Mutations in a minibinder against a TolB N-terminal domain-containing protein

The surface covered by the binder was a largely helical patch with loops at its edges, where exposed valines and a phenylalanine lay among polar and charged side chains. It belonged to a TolB N-terminal domain-containing protein from the Bacteroidota/Chlorobiota group.

Target sequence: MNKTIWWTLLAGITAGFLLPAIAQTRVVVLPFRNMDGEVSLNVWSFDLADSLRRMLVNTDPAQTAFVMIPQDSVDLVTSEFNLDPTNVQFESDVWRAVEKLKADKVVQGNFFRRGGRVLMNAYVYDVEFKMADPEYQAKNLYKTPETVLDVVPDMAKKLYPALLKPLP

Starting minibinder, 69 residues: DEEDEELDREEVEELFKKFLDEKGIPGSDLKRIMKNMFFGASPDKKFTKKEVKAFMDAFLEYDERRKKQ

Computed backbone of the complex, before any changes:
């Protein structure tokens, strides 16, 4: 009787060390897609992503809601894949890169010029379901070409709650 | 017009090498510059000299902002 209780307690302690691991949501911010086509605007693809990444991190100063994947890791992994949108492998290569980074959520937007303004959108994608969060989106945000980065505080505010949702 | 001449990837790379040498910028940045310019484009995409020059100017401004942050 006492020996049975002892083994039960030991097994319980061992199981406790294995479960549950509290895993923080891992987030990656990808370069924004340039839907305008003017190549000099590709700098906005990276500038918007860099600024949004920093703003999202600054919105969670304790760093307890999620872990932001470092940009150097993103650059390394994305350089290994052919991320050409005209390639039939493009969508699968993006998701393979994101999975190699072990991301749970992907933040990505797009931009193009319309009527002398820059239209911007951004979304948070759930990697497991490969779907954009339907509730928390930053859609149809306009700025001038000179004030593009001024979008980032509003964009981060709209997207941040999607990063707080529990993993499935 | 010479400014409208289309350049392939290798010709763009050579032009960036010359720009970096002229500005005294380390050649180690060349790979990053090429990645940025061809982001969202096929490796076979060609660009005009005008586009390459405009991108280089935009990239230098972007890179200065990035370094200060």
């Amino acid at each position: 009787m006492n020996k049975t209780i002892w083994w039960t307690l030991l097994a319980g302690i061992t199981a406790g060390f294995l479960l549950p691991a509290i895993a923080q949501t891992r987030v990656v911010v990808l370069p924004f897609r340039n839907m305008d086509g003017e190549v000099s605007l590709n700098v906005w693809s990276f500038d918007l992503a860099d600024s949004l990444r920093r703003m999202l991190v600054n919105t969670d100063p304790a760093q307890t809601a999620f872990v932001m994947i470092p940009q150097d890791s993103v650059d390394l992994v994305t350089s290994e894949f052919n991320l050409d949108p005209t390639n039939v492998q493009f969508e699968s290569d993006v998701w393979r890169a994101v999975e190699k980074l072990k991301a749970d959520k992907v933040v990505q937007g797009n931009f193009f010029r319309r009527g002398g303004r820059v239209l911007m959108n951004a979304y948070v994608y759930d990697v497991e379901f490969k779907m954009a969060d339907p509730e928390y989106q930053a859609k149809n945000l306009y700025k001038t070409p000179e004030t593009v980065l001024d979008v980032v505080p509003d964009m981060a505010k709209k997207l941040y709650p999607a990063l707080l949702k529990p993993l499935p | 017009d010479e400014e409208d001449e289309e350049l392939d990837r290798e010709e763009v790379e050579e032009l960036f090498k010359k720009f970096l040498d002229e500005k005294g910028i380390p050649g180690s940045d060349l790979k990053r510059i090429m990645k940025n310019m061809f982001f969202g484009a096929s490796p076979d995409k060609k660009f005009t000299k005008k586009e390459v020059k405009a991108f280089m100017d935009a990239f230098l401004e972007y890179d200065e902002r990035r370094k200060k942050q």

All structures and effects described here came from computation, and none was measured in an experiment.

The starting binder met the target with helix 2, helix 3 and the loop between them. Each candidate was made from the best design so far, called the parent, and compared with it. Target residues are labelled as such, and all others are the binder's.

The first candidate combined M37V, A41P, Y62F and R66V, and it underperformed by a wide margin in silico. In the parent, M37 of helix 2 rested on target V39, while Y62 of helix 3 lay against target V43, F46 and D47 and hydrogen-bonded to target D50. A41 and R66 were peripheral. Phenylalanine lacks the hydroxyl for that bond, but the candidate could not be placed reliably on the target, and no single mutation could be blamed.

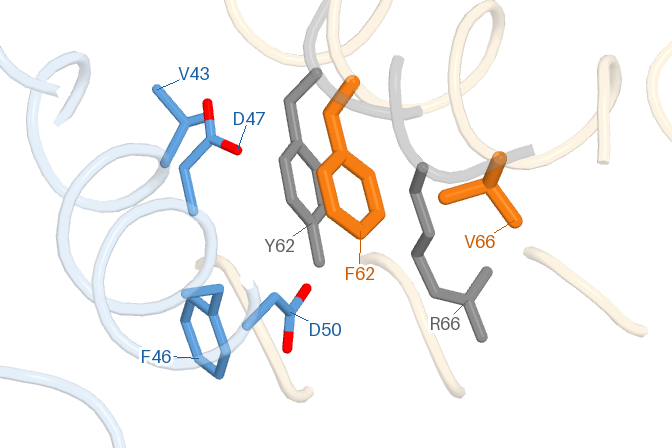
Y62F and R66V near target V43, F46, D47 and D50, with old side chains in gray, new ones in orange and target residues in blue. These views use one predicted model apiece and draw its polar contacts as dashes; only those that persist from model to model count as bonds in the text.

F39G, G40I, F47V and F59I together also underperformed badly. The ring of loop residue F39 had sat against target P31, S45 and F46, and F47 had covered target V39, while G40 and F59 only grazed the surface. No dependable binding arrangement emerged, possibly because so much aromatic packing was removed at once.

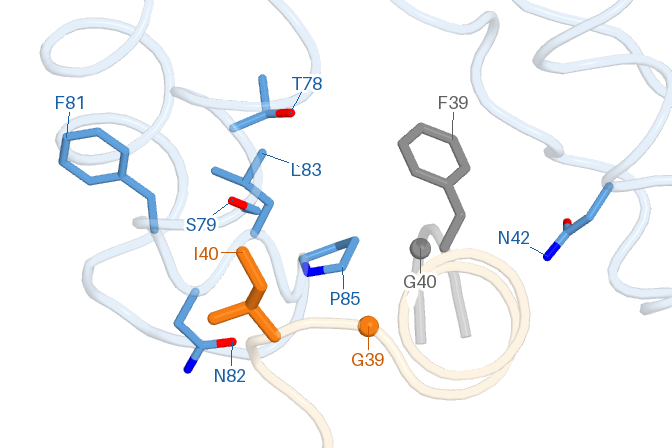
F39G and G40I with target N42, T78, L83 and P85 among the surrounding residues.

F59Y, alone in helix 3, outperformed the starting design in silico and became the parent. Both rings merely brushed target V43, so the contacts did not explain the gain.

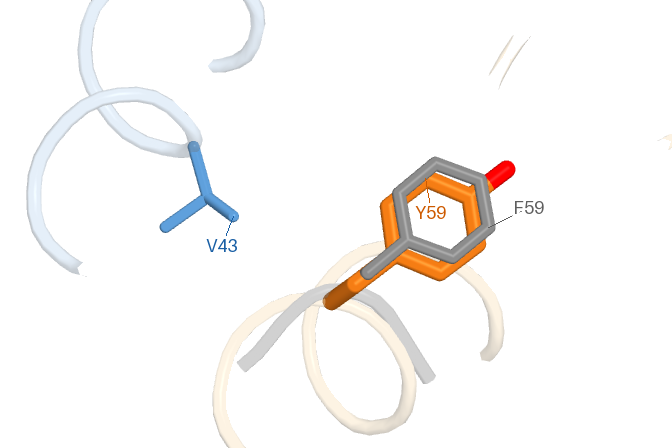
F59Y beside target V43.

The loop mutation G40A underperformed the new parent heavily. The added methyl group pressed on target P85, which glycine had hardly reached, and the backbone hydrogen bond between neighboring F39 and target N42 disappeared. Glycine allows backbone angles that are costly for other residues, and the loop may have needed that freedom to seat F39.

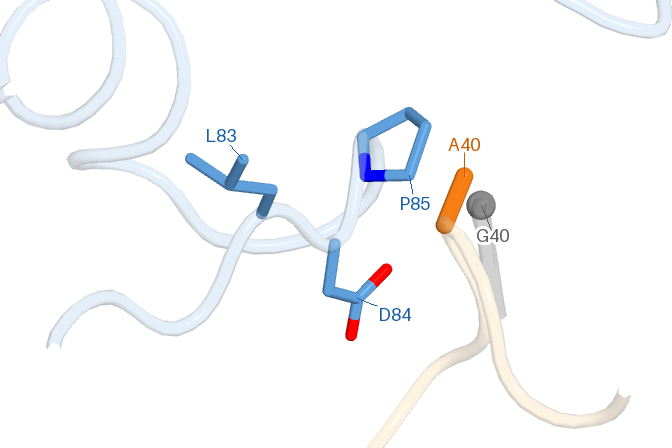
G40A next to target L83, D84 and P85.

A candidate carrying F39R, G40Y, A41L and F55H underperformed severely. It replaced the ring lying on target P31 and F46, added bulk at two small loop positions near target P85, and put a more polar ring where F55 had met target S40. Its placement was too uncertain to read new contacts, although G40A suggested that losing the glycine contributed.

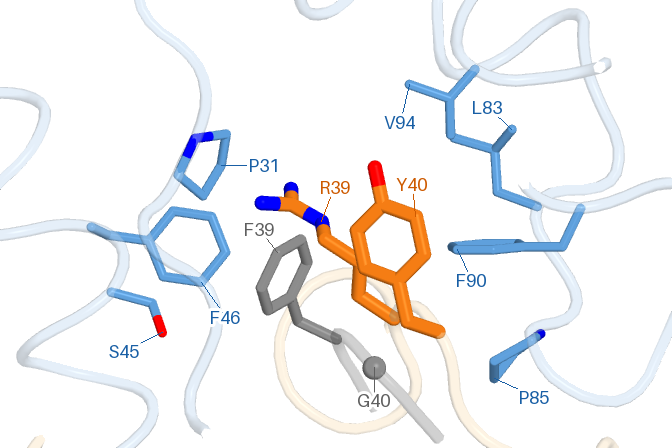
F39R and G40Y among target P31, S45, F46, L83 and P85.

With N36I in helix 2, the binder outperformed its parent in silico, and the mutation was carried forward alongside F59Y. Isoleucine kept the backbone hydrogen bond to target N42 and the contact with target F46, and added packing against target N42 and V43. K35 also settled onto target F46. A branched nonpolar side chain probably suited this greasy patch better than an amide did.

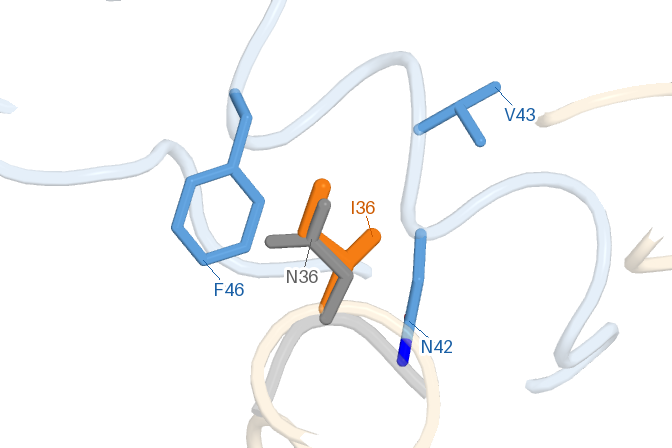
N36I with target N42, V43 and F46.

I36A, F39Y, F55R and the reversion Y59F greatly underperformed as a set, and no credible complex was predicted. In the parent, I36 and F55 both touched target V43, with F55 also covering target V39 and S40. Shrinking one and charging the other plausibly broke up this cluster, though the effects of the other two mutations could not be separated out.

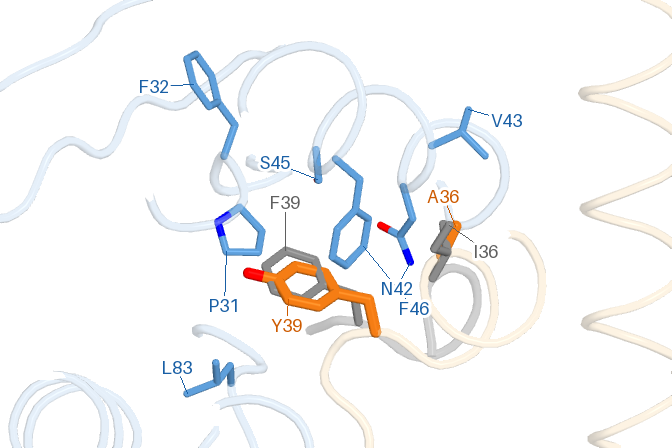
F39Y and I36A near target P31, N42, V43, S45 and F46.

F39H on its own roughly matched the parent in silico and was not kept. Histidine preserved the packing on target P31 and F46 and the backbone hydrogen bond to target N42. It traded packing on target S45 for target N42 and gained a hydrogen bond to the backbone of target F32. That bond may have just repaid the cost of burying a more polar ring.

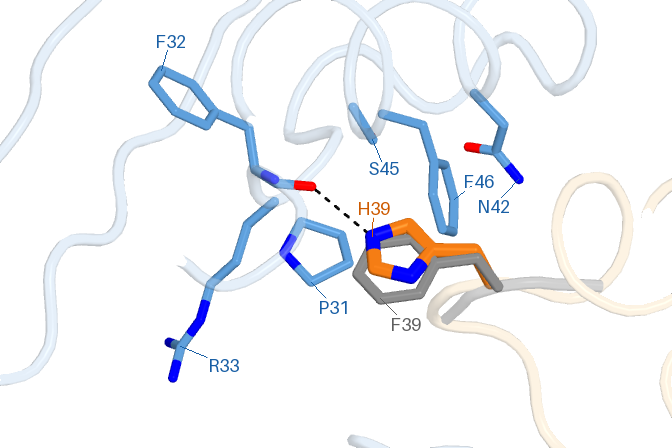
F39H amid target P31, F32, R33, N42, S45 and F46.

The combination of K35R, S42Y, F47V and Q69Y underperformed. Arginine reproduced the lysine's contact with target F46 and its salt bridge to target D75, and position 42 stayed marginal. The smaller V47 still reached target V39, while Y69 lay on target R54 without the glutamine's hydrogen bond. Elsewhere, R65 gained contact with target L149, but A58 left target S40 and E51 came near the like-charged target E38. The lost contacts or that repulsion could have accounted for the decline.

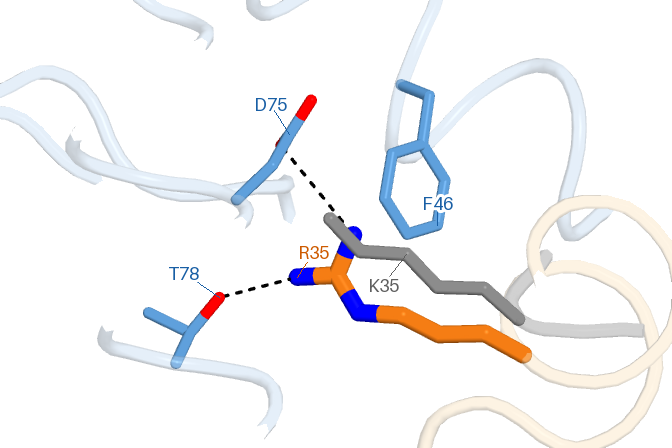
K35R beside target F46, D75 and T78.

When I36Y, A41P, P43L and Y59F were made together, the candidate underperformed by a large margin. Y36 held on to target F46 and the backbone hydrogen bond but lacked the isoleucine's packing on target N42 and V43. The two loop positions made faint contact at most, and position 59 still skimmed target V43. Giving up both earlier gains was a likely cause, though moving a proline within the loop may also have mattered.

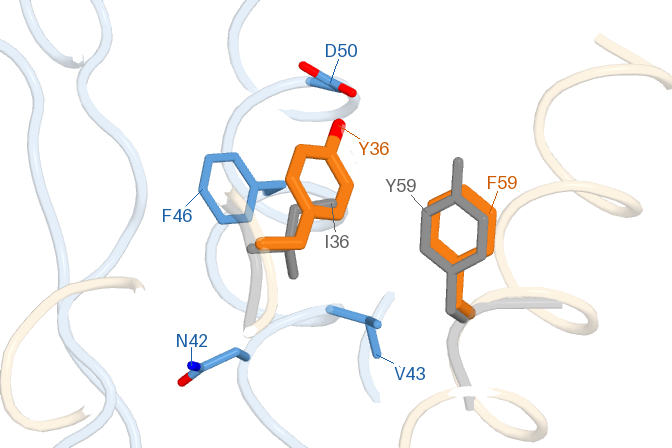
I36Y and Y59F with target N42, V43, F46 and D50.

E51L in helix 3 underperformed in silico. Leucine leaned on target V39, which the glutamate had scarcely touched, but A58 lost its contact with target S40. The added hydrophobic contact may have come at the expense of how the rest of the helix sat.

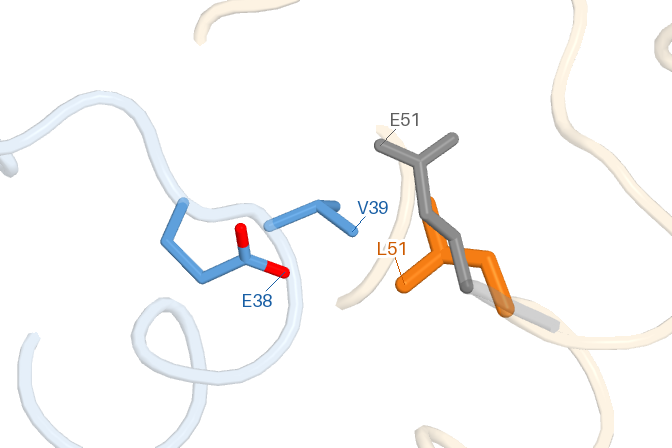
E51L next to target E38 and V39.

Next came F39R, A41Q, F47N and Y62M, which together underperformed sharply. R39 still lay on target P31 and F46 and hydrogen-bonded to the backbone of target P31, while Q41 stayed at the fringe. N47 all but lost target V39. M62 kept target V43 and D47 but gave up target F46 and the hydrogen bond to target D50. Thinner coverage of the nonpolar patch probably outweighed the new bond.

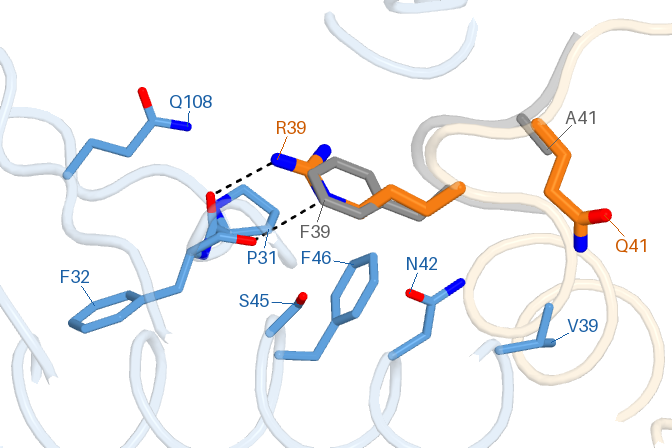
F39R and A41Q near target P31, F32, V39, N42 and F46.

The single mutation A58W in helix 3 strongly underperformed the parent. Tryptophan touched target S40 and V43, just as alanine had, but the surrounding interface shifted. M37 lost its backbone hydrogen bond to target N42, and Y62 came away from target F46 and D47. A new salt bridge from R32 to target D47 and packing of F39 on target N42 did not compensate. The large ring seemed to act as a wedge where the helix ran close to the target.

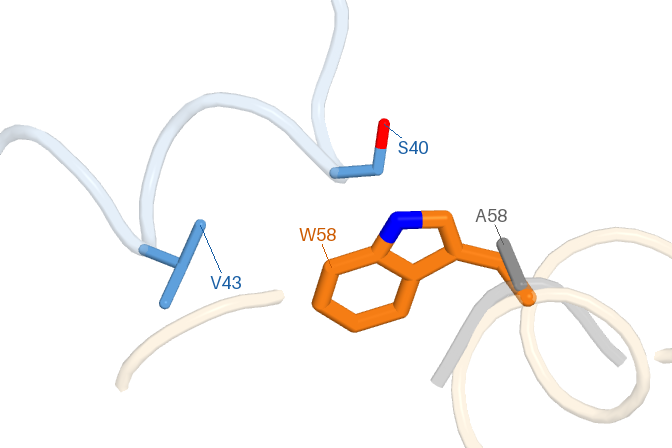
A58W against target S40 and V43.

F55D, a turn earlier in the same helix, also underperformed greatly in silico. Phenylalanine had spanned target V39, S40 and V43, whereas aspartate only just reached the first two. A short, charged side chain that favors water was presumably a poor cover for these valines.

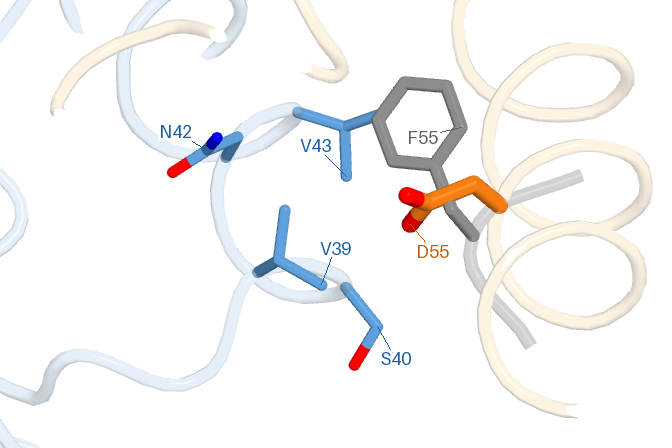
F55D with target V39, S40, N42 and V43.

A candidate with K35R, F39H, A41S and D63L outperformed the parent in silico, and all four mutations were kept. R35 retained target F46 and the salt bridge to target D75, and added packing on that aspartate and a hydrogen bond to target T78. H39 made the contacts seen with F39H alone, plus a hydrogen bond to target S45. S41 lightly touched target D84 and P85, and position 63 made no lasting contact before or after. The richer polar network was a plausible explanation, but F39H had been neutral alone and K35R had appeared in an underperforming set, so the credit belonged to the combination.

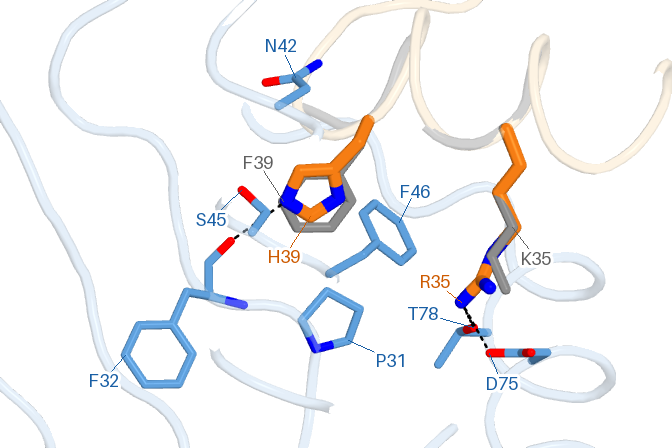
F39H and K35R among target F32, N42, S45, F46, D75 and T78.

I36S, S42K, E51H and R65Y jointly underperformed that parent by far. They removed the isoleucine lying on target N42, V43 and F46 and the arginine paired with target D47, while positions 42 and 51 had been marginal. Either of the two losses could have hurt, but the modelled complex was too uncertain to tell.

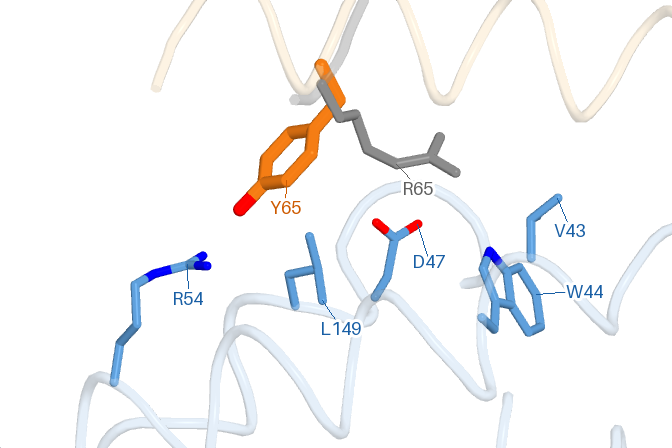
R65Y near target V43, W44, D47, R54 and L149.

The best design overall carried K35R, N36I, F39H, A41S, F59Y and D63L. It far outperformed the starting binder in silico, and its interface was predicted with confidence.

Final sequence: DEEDEELDREEVEELFKKFLDEKGIPGSDLKRIMRIMFHGSSPDKKFTKKEVKAFMDAYLEYLERRKKQ

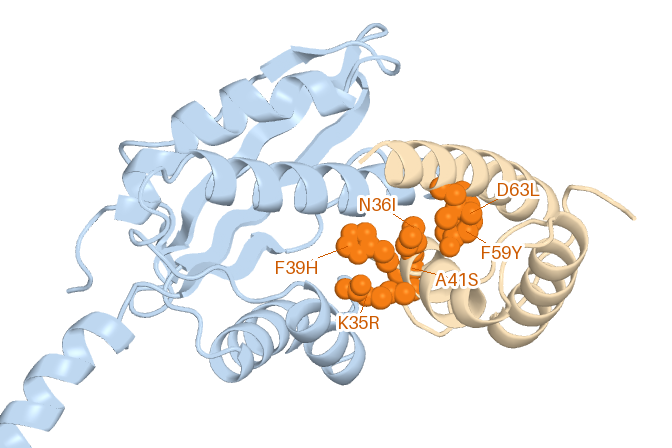
The whole final complex, with the target in pale blue, the binder in pale orange and the side chains that differ from the start as orange spheres.

The predictions favored nonpolar cover over target V39, V43 and F46, supplied by isoleucine at 36, methionine at 37 and aromatic rings at 47, 55 and 62. Backbone hydrogen bonds tied positions 36, 37 and 39 to target N42, and either phenylalanine or histidine suited position 39. Around this center, the favored design offered matching polar partners: R35 for target D75 and T78, R65 for target D47, and Q69 for target R54. Tyrosine was preferred to phenylalanine at 59, for reasons the contacts did not reveal.

The clearest things to avoid, each tested alone, were even a methyl group at G40, a bulky ring at A58, an aspartate in place of F55 and, less severely, a leucine at E51. For predicted binding, this target favored added contacts that left the loop and helix 3 seated as they were.